# Side-chain changes in a minibinder against a Geminicoccus Rap1a/Tai family immunity protein

A tryptophan set in a helix, close to two glycines, marked the site studied on a Rap1a/Tai family immunity protein from Geminicoccus. A 93-residue minibinder met this site mainly through its fourth helix. All structures and binding outcomes described here were computed, with no experimental measurement behind them.

Target sequence: TFRTEPRPERGDPKTVAPYMARSGGQGRTDMRITTAAAAIWMATGAAALAQPVDLDTYQMRTFSDVVKVCASSDEQAAQFCRGWLVGNGSLYLTLVQAKRIPQWACADPIPSLDEIRRAIVAYGQANPQTGSESAVDGFWRAASSIWPCGKS

Starting binder sequence: MEELKPSLEKQLKAFDDSPKGQKLKAFQRDVFSVLAKKEPDEPLDPNIVVEIVKKEGVENVPKEEIAFAFGHVIEFVQNARRFPEELLEYLEQ

Predicted starting complex, target first:
Amino acid sequence: TFRTEPRPERGDPKTVAPYMARSGGQGRTDMRITTAAAAIWMATGAAALAQPVDLDTYQMRTFSDVVKVCASSDEQAAQFCRGWLVGNGSLYLTLVQAKRIPQWACADPIPSLDEIRRAIVAYGQANPQTGSESAVDGFWRAASSIWPCGKS
Amino acid sequence: MEELKPSLEKQLKAFDDSPKGQKLKAFQRDVFSVLAKKEPDEPLDPNIVVEIVKKEGVENVPKEEIAFAFGHVIEFVQNARRFPEELLEYLEQ
């Protein structure tokens, strides 16, 4: 149980940074669609007409929030989703490689971030009863279902 | 193919070592530091994030890349809350 331990990322920024840089190699430069500051706008209060995803949804508390953000056609939301997915993968792989947790999903071949985004959205839309799960729990339940680790 | 595995690893390292990559990592560390002190359901004050954007000099980075970085750190905080002892012990090794 977490007790407000302010353990900064002191000794190992590399665990996070490689995945931040992996947004499809060049995907960062392709993604100018509408309100350019969706995450900053969400955090800064900058006004965007016709906000496609509200600020509370961007808190990503539930799997329903994940599905709403990841399904959005707004490029800011799409990139927020991609970053959130990379964060899941980055920490997960670190913990699996250190043998602190077992592998939860077994994709073969390894899907792109956009393939993961579309699959998670499709799963959440087909299984709305999972929407009340926490964002991270719901994501991995979906991923485990989509890419099960069943043996040959 | 998605750029052959060795090529992708090389691109990721080049970005991490770039000035822009370093600024985005600093932005993420600052946001993480603020979020790690908050209760899990306490929303982030937008003015704090604006100040972090200015402090780390990322206002000239395309907003989509900042959105990516922000989504990334949000998820990292969520996982830190799920695996607090494991993550802290691992990071200290």

Each variant was built on and compared with the template, meaning the best design up to that point. The starting binder was the first template.

## 1. Phe15Trp

Phe15, in a binder loop, had no lasting contact with the target. As a result of Phe15Trp, predicted affinity was lost. The variant could not be placed on the target with confidence, and the contacts offered no explanation. The change was dropped.

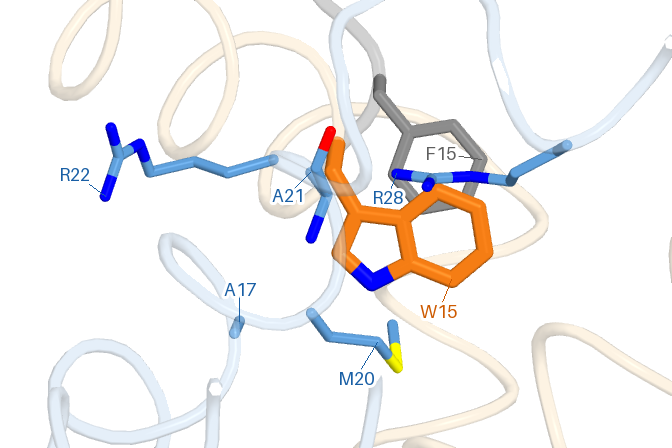
Phe15Trp is overlaid on the template's pose near target Ala17, Met20 and Arg22, with the old side chain gray, the new one orange and target residues blue. In every panel, a dashed line is a polar contact in that particular model; the discussion ignores those that don't recur across predictions.

## 2. Gly71Ile

Gly71, in binder helix 4, grazed target Phe80, Gly83 and Trp84. Introduced into the template, Gly71Ile produced a large loss in predicted binding. No reliable complex emerged, and glycine was kept. The two helices probably approached too closely here to admit a branched side chain.

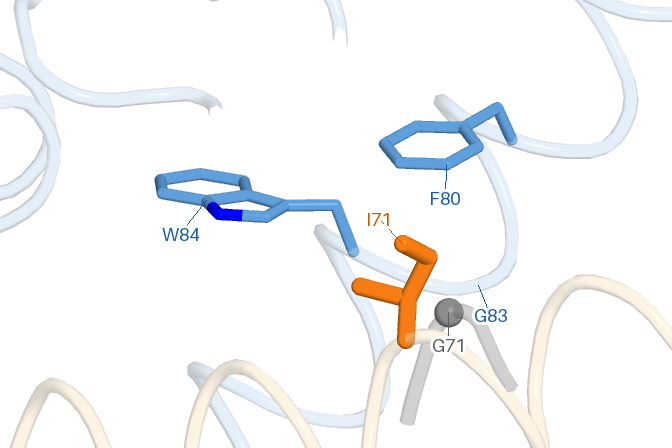
Gly71Ile is shown with target Phe80, Gly83 and Trp84.

## 3. Gln11His

Gln11, in binder helix 1, made no consistent contact with the target. On the computed evidence, Gln11His was a loss for binding, and the template stood. The variant's placement was uncertain, and no contact accounted for the result.

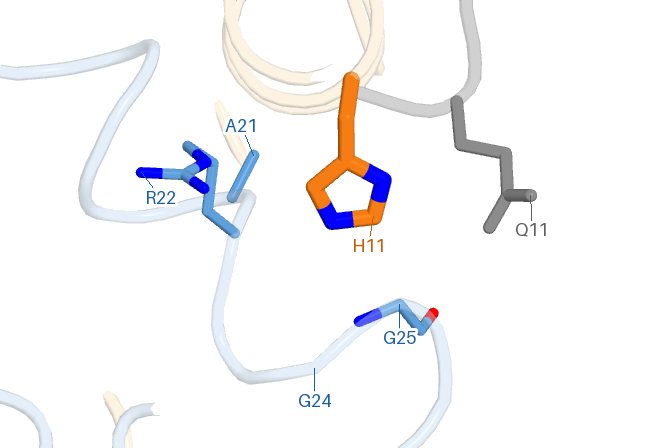
Gln11His is overlaid on the template's pose near target Ala21, Arg22, Gly24 and Gly25.

## 4. Phe68Thr

Phe68, in binder helix 4, lay across target Gln79, Arg82, Gly83 and Val86. In the Phe68Thr variant, the modelled association with the target was weaker than in the template. No well-defined binding mode was found, and phenylalanine stayed. A glycine leaves a shallow hollow on a helix, and threonine was probably too small to cover the one at target Gly83 as the ring had.

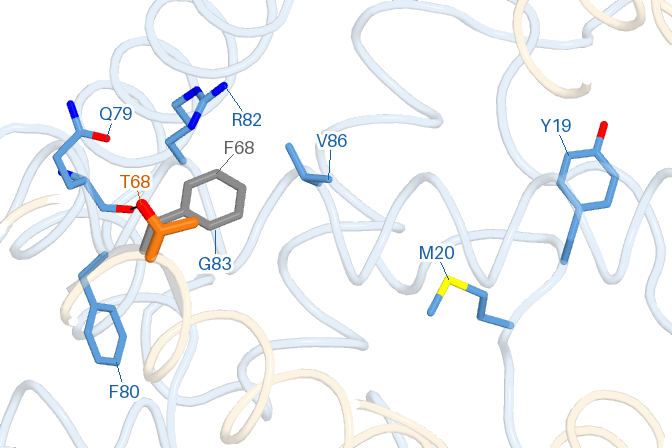
Phe68Thr is shown with target Gln79, Arg82, Gly83 and Val86.

## 5. Ala67Gln/Arg82Met

Both positions lay in binder helix 4. Ala67 brushed target Gln76, Gln79 and Phe80, while binder Arg82 rested on target Val136 and formed a salt bridge with Asp137. In this binder, Ala67Gln/Arg82Met sharply reduced predicted binding.

The variant had no dependable pose and was set aside. Methionine could not replace the charge pairing, and glutamine may have crowded a tight spot, but the two effects were not separated.

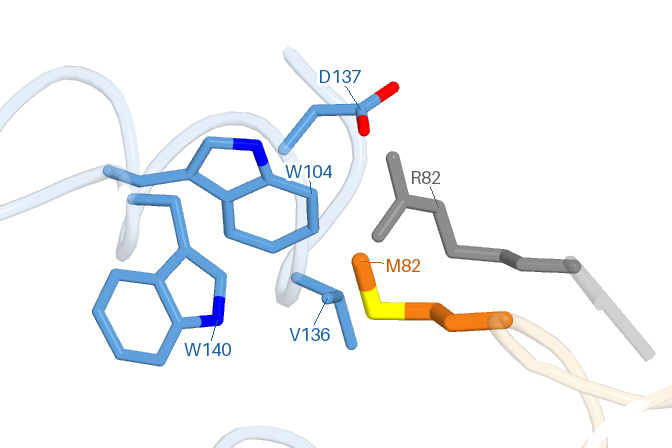
Arg82Met is overlaid on the template's pose near target Trp104, Val136, Asp137 and Trp140.

## 6. Gln78Gly

Gln78, in binder helix 4, hydrogen-bonded to target Trp84 and the backbone of Met60, and leaned on Val136. By the model's reckoning, the Gln78Gly variant was a weaker binder than the template. It gave no trustworthy complex and was not kept. Removing the side chain forfeited both hydrogen bonds, which probably contributed, and glycine may also have loosened the helix.

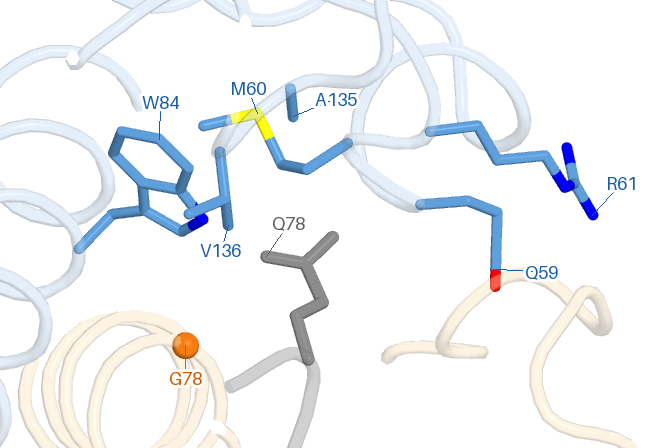
Gln78Gly is overlaid on the template's pose near target Met60, Trp84 and Val136.

## 7. Pro46Val

Pro46, in binder helix 3, did not steadily engage the target. As a result of Pro46Val, computed affinity fell, so proline was retained. The bound arrangement was unresolved, and the interface contacts did not explain the loss.

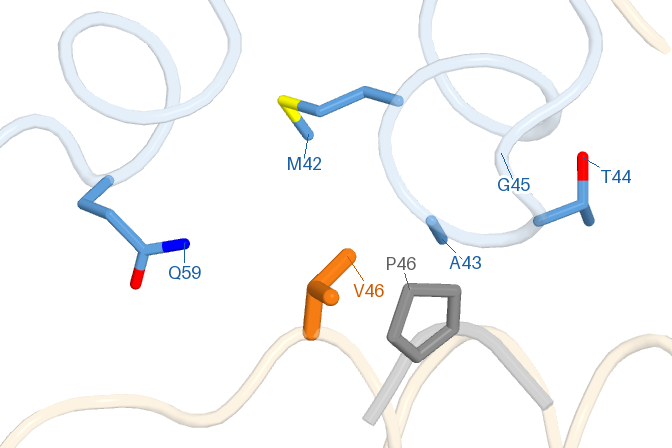
Pro46Val is overlaid on the template's pose near target Met42, Thr44 and Gln59.

## 8. Leu12Lys/Phe83Asp

Leu12, in binder helix 1, had no regular partner on the target. Phe83, in the loop after helix 4, nestled against target Leu95, Ile101 and Trp104. Introduced into the template, Leu12Lys/Phe83Asp produced a large loss in modelled binding.

No convincing pose remained, and neither change was kept. Aspartate was probably a poor match for that hydrophobic patch, although lysine may also have disturbed the binder's own packing.

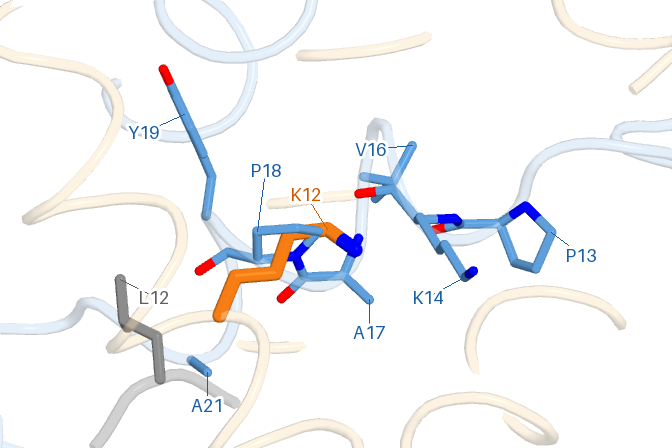
Leu12Lys is overlaid on the template's pose near target Val16, Ala17 and Pro18.

## 9. Glu75Gly

Binder Glu75, in helix 4, pressed against target Trp84, Gly87 and Asn88 and hydrogen-bonded to the Asn88 backbone. Judged from the prediction, Glu75Gly was a large gain for binding, and the variant became the template.

Gly75 only skimmed the same three residues, but the binder shifted. Its Gly71 formed a backbone-to-backbone hydrogen bond with target Trp84. Its Gln78 left target Val136, gaining contact with Met60 and a hydrogen bond to the Gln59 backbone. Despite its own contacts, the glutamate had probably held the helices apart.

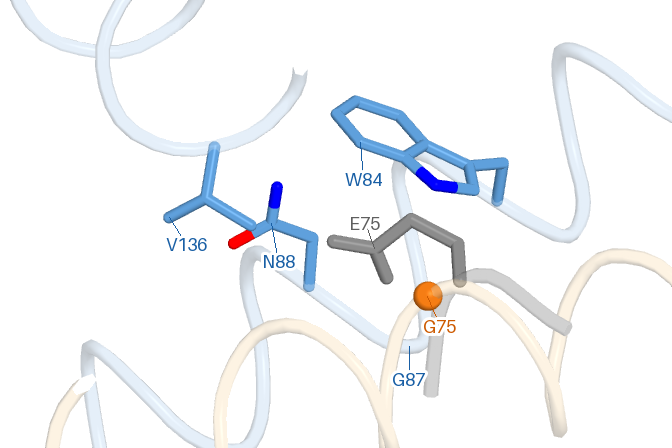
Glu75Gly is shown with target Trp84, Gly87 and Asn88.

## 10. Leu12Val/Phe70Tyr

In the new template, Leu12 of helix 1 lightly touched target Ala17 and Pro18, and Phe70 of helix 4 sat against target Phe80. In the Leu12Val/Phe70Tyr variant, the predicted association was far weaker than in the template, and the pair was dropped.

Val12 had no steady contact, while Tyr70 met target Met42 as well as Phe80. The pose shifted, breaking the backbone hydrogen bond from binder Leu44 to target Gln59 and parting binder Phe68 from target Met20. The added hydroxyl may have suited its nonpolar neighbors poorly, but either change could have been responsible.

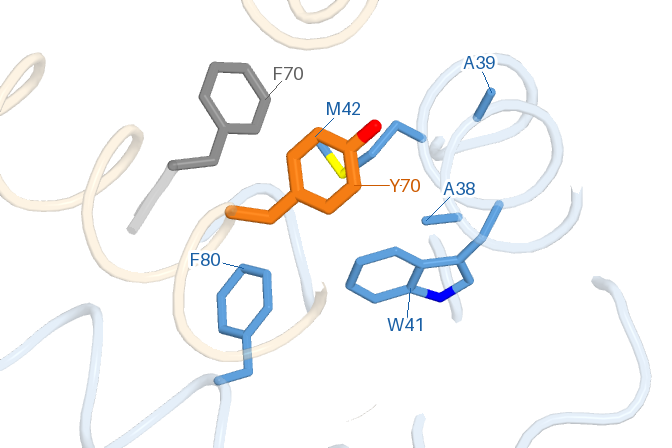
Phe70Tyr is shown near target Trp41, Met42 and Phe80, with the template overlaid on the variant's pose.

## 11. Phe70Leu

Binder Phe70, the helix 4 residue resting on target Phe80, was next changed alone. In this binder, Phe70Leu boosted predicted binding, and it was carried forward.

Leu70 still contacted target Phe80. A shift in pose removed the Gly71 hydrogen bond and the Ile74 contact with target Trp84, along with the packing of Gln78 on target Met60. The contacts therefore did not explain the gain, though a smaller aliphatic group may have fitted more easily beside the target's ring.

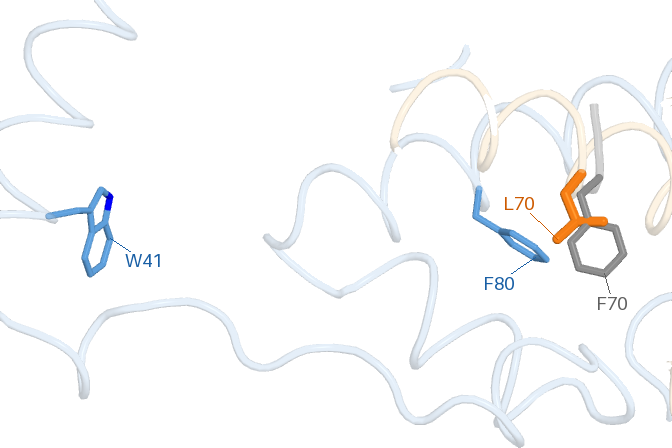
Phe70Leu is shown with target Trp41 and Phe80.

## 12. Phe68Thr

With Leu70 and Gly75 in the template, Phe68 of helix 4 still covered target Gln79, Arg82, Gly83 and Val86. By the model's reckoning, the Phe68Thr variant was a much weaker binder than the template, which was retained.

The binder adopted a different pose, with Thr68 hydrogen-bonded to the side chain and backbone of target Gln79. These bonds apparently could not replace the ring's broad packing, consistent with the loss in variant 4.

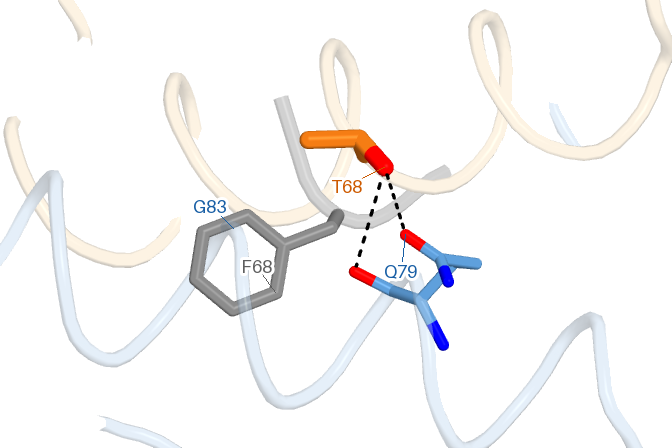
Phe68Thr is shown near target Gln79 and Gly83, with the template overlaid on the variant's pose.

## 13. Leu44Arg

Leu44, in a binder loop, hydrogen-bonded through its backbone to target Gln59. As a result of Leu44Arg, predicted affinity dropped steeply, and leucine was kept. The pose shifted, leaving Arg44 without a stable contact. Although the lost bond involved the main chain, the leucine side chain may have held the loop in position to make it.

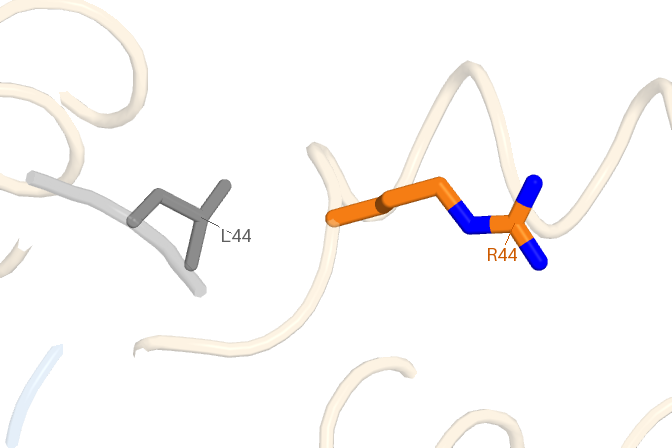
Leu44Arg is shown with the template overlaid on the variant's pose and no target residue near enough to draw.

## 14. Leu70Ile/Phe76Ile

In binder helix 4, Leu70 contacted target Phe80, and Phe76 lay over target Gly87 and Leu91. Introduced into the template, Leu70Ile/Phe76Ile produced essentially no net change in computed binding, and the template was left as it was.

Ile70 reached target Trp41 as well as Phe80, whereas Ile76 kept only Gly87. In the shifted pose, binder Pro43 met target Gln59 and binder Ile74 met Trp84, while binder Asn79 stopped packing against Asn88. The gains and losses may have cancelled, or both hydrophobic replacements may simply have been tolerated.

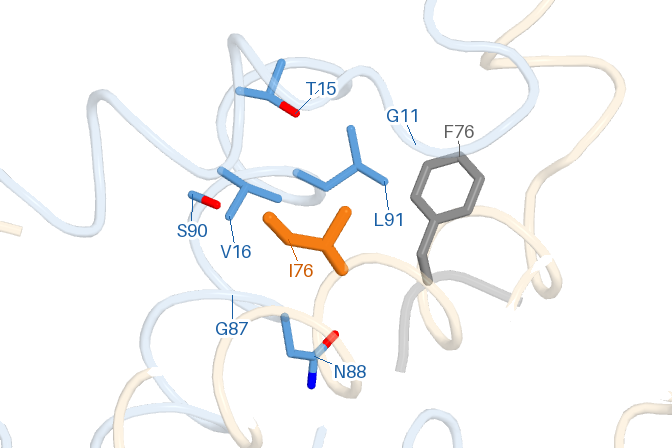
Phe76Ile is shown with target Gly87, Asn88, Ser90 and Leu91.

## 15. Ser7Leu/Asn79Phe

Ser7, in binder helix 1, had no persistent target contact. Asn79, in helix 4, hydrogen-bonded to target Asn88 and lay against it and Leu91. On the modelled evidence, Ser7Leu/Asn79Phe was a gain for binding, and both changes were adopted.

Leu7 reached target Leu91, and Phe79 spread across target Asn88, Leu91, Tyr92, Leu95 and Trp104. As the pose shifted, binder Gln11 met target Ser90, Gly71 regained its hydrogen bond with target Trp84, and Gln78 returned to target Met60. Binder Phe83 lost target Leu95 and Ile101, and binder Glu86 lost Arg100. Fuller burial of the hydrophobic patch probably outweighed these losses, although neither change was tested alone.

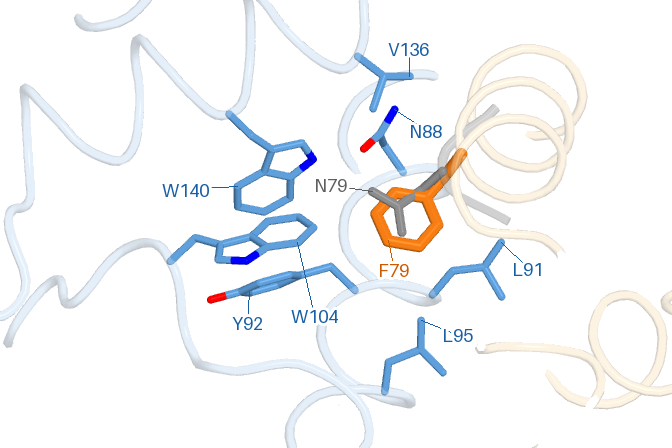
Asn79Phe is shown with target Asn88, Leu91, Tyr92, Leu95 and Trp104.

## The best design and the target's preferences

The best design carried Ser7Leu/Phe70Leu/Glu75Gly/Asn79Phe. It was predicted to bind far better than the starting binder, through a confidently modelled interface.

Final binder sequence: MEELKPLLEKQLKAFDDSPKGQKLKAFQRDVFSVLAKKEPDEPLDPNIVVEIVKKEGVENVPKEEIAFALGHVIGFVQFARRFPEELLEYLEQ

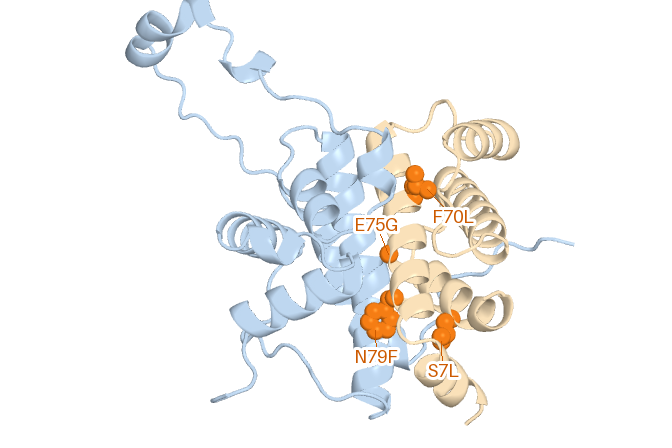
The whole final complex is shown with the target pale blue, the binder pale orange and the side chains that differ from the start as orange spheres.

The predictions favored a binder whose helix 4 lay close against the target helix around Gly83, Trp84 and Gly87, with glycine at binder positions 71 and 75. Hydrophobic side chains flanked this close approach. On one side, binder Phe68 covered target Gly83 and Val86, and leucine at position 70 suited target Phe80. On the other, binder Leu7 and Phe79, favored as a pair, joined Phe83 over the patch formed by target Leu91, Leu95 and Trp104.

The favored design also kept polar anchors: Gln78 to target Trp84 and the Gln59 and Met60 backbone, binder Arg82 to target Asp137, and the Leu44 backbone to target Gln59. A salt bridge from binder Glu89 to target Arg100 was present but untested.

The predictions argued against bulk at binder positions 71 and 75, even where it supplied a hydrogen bond, and against trimming Phe68 or Gln78 or placing arginine at 44. Evidence against an acid at 83 or a neutral residue at 82 came only from paired changes. Positions without steady target contact were not necessarily free to vary, since Phe15Trp, Gln11His and Pro46Val each lowered predicted binding.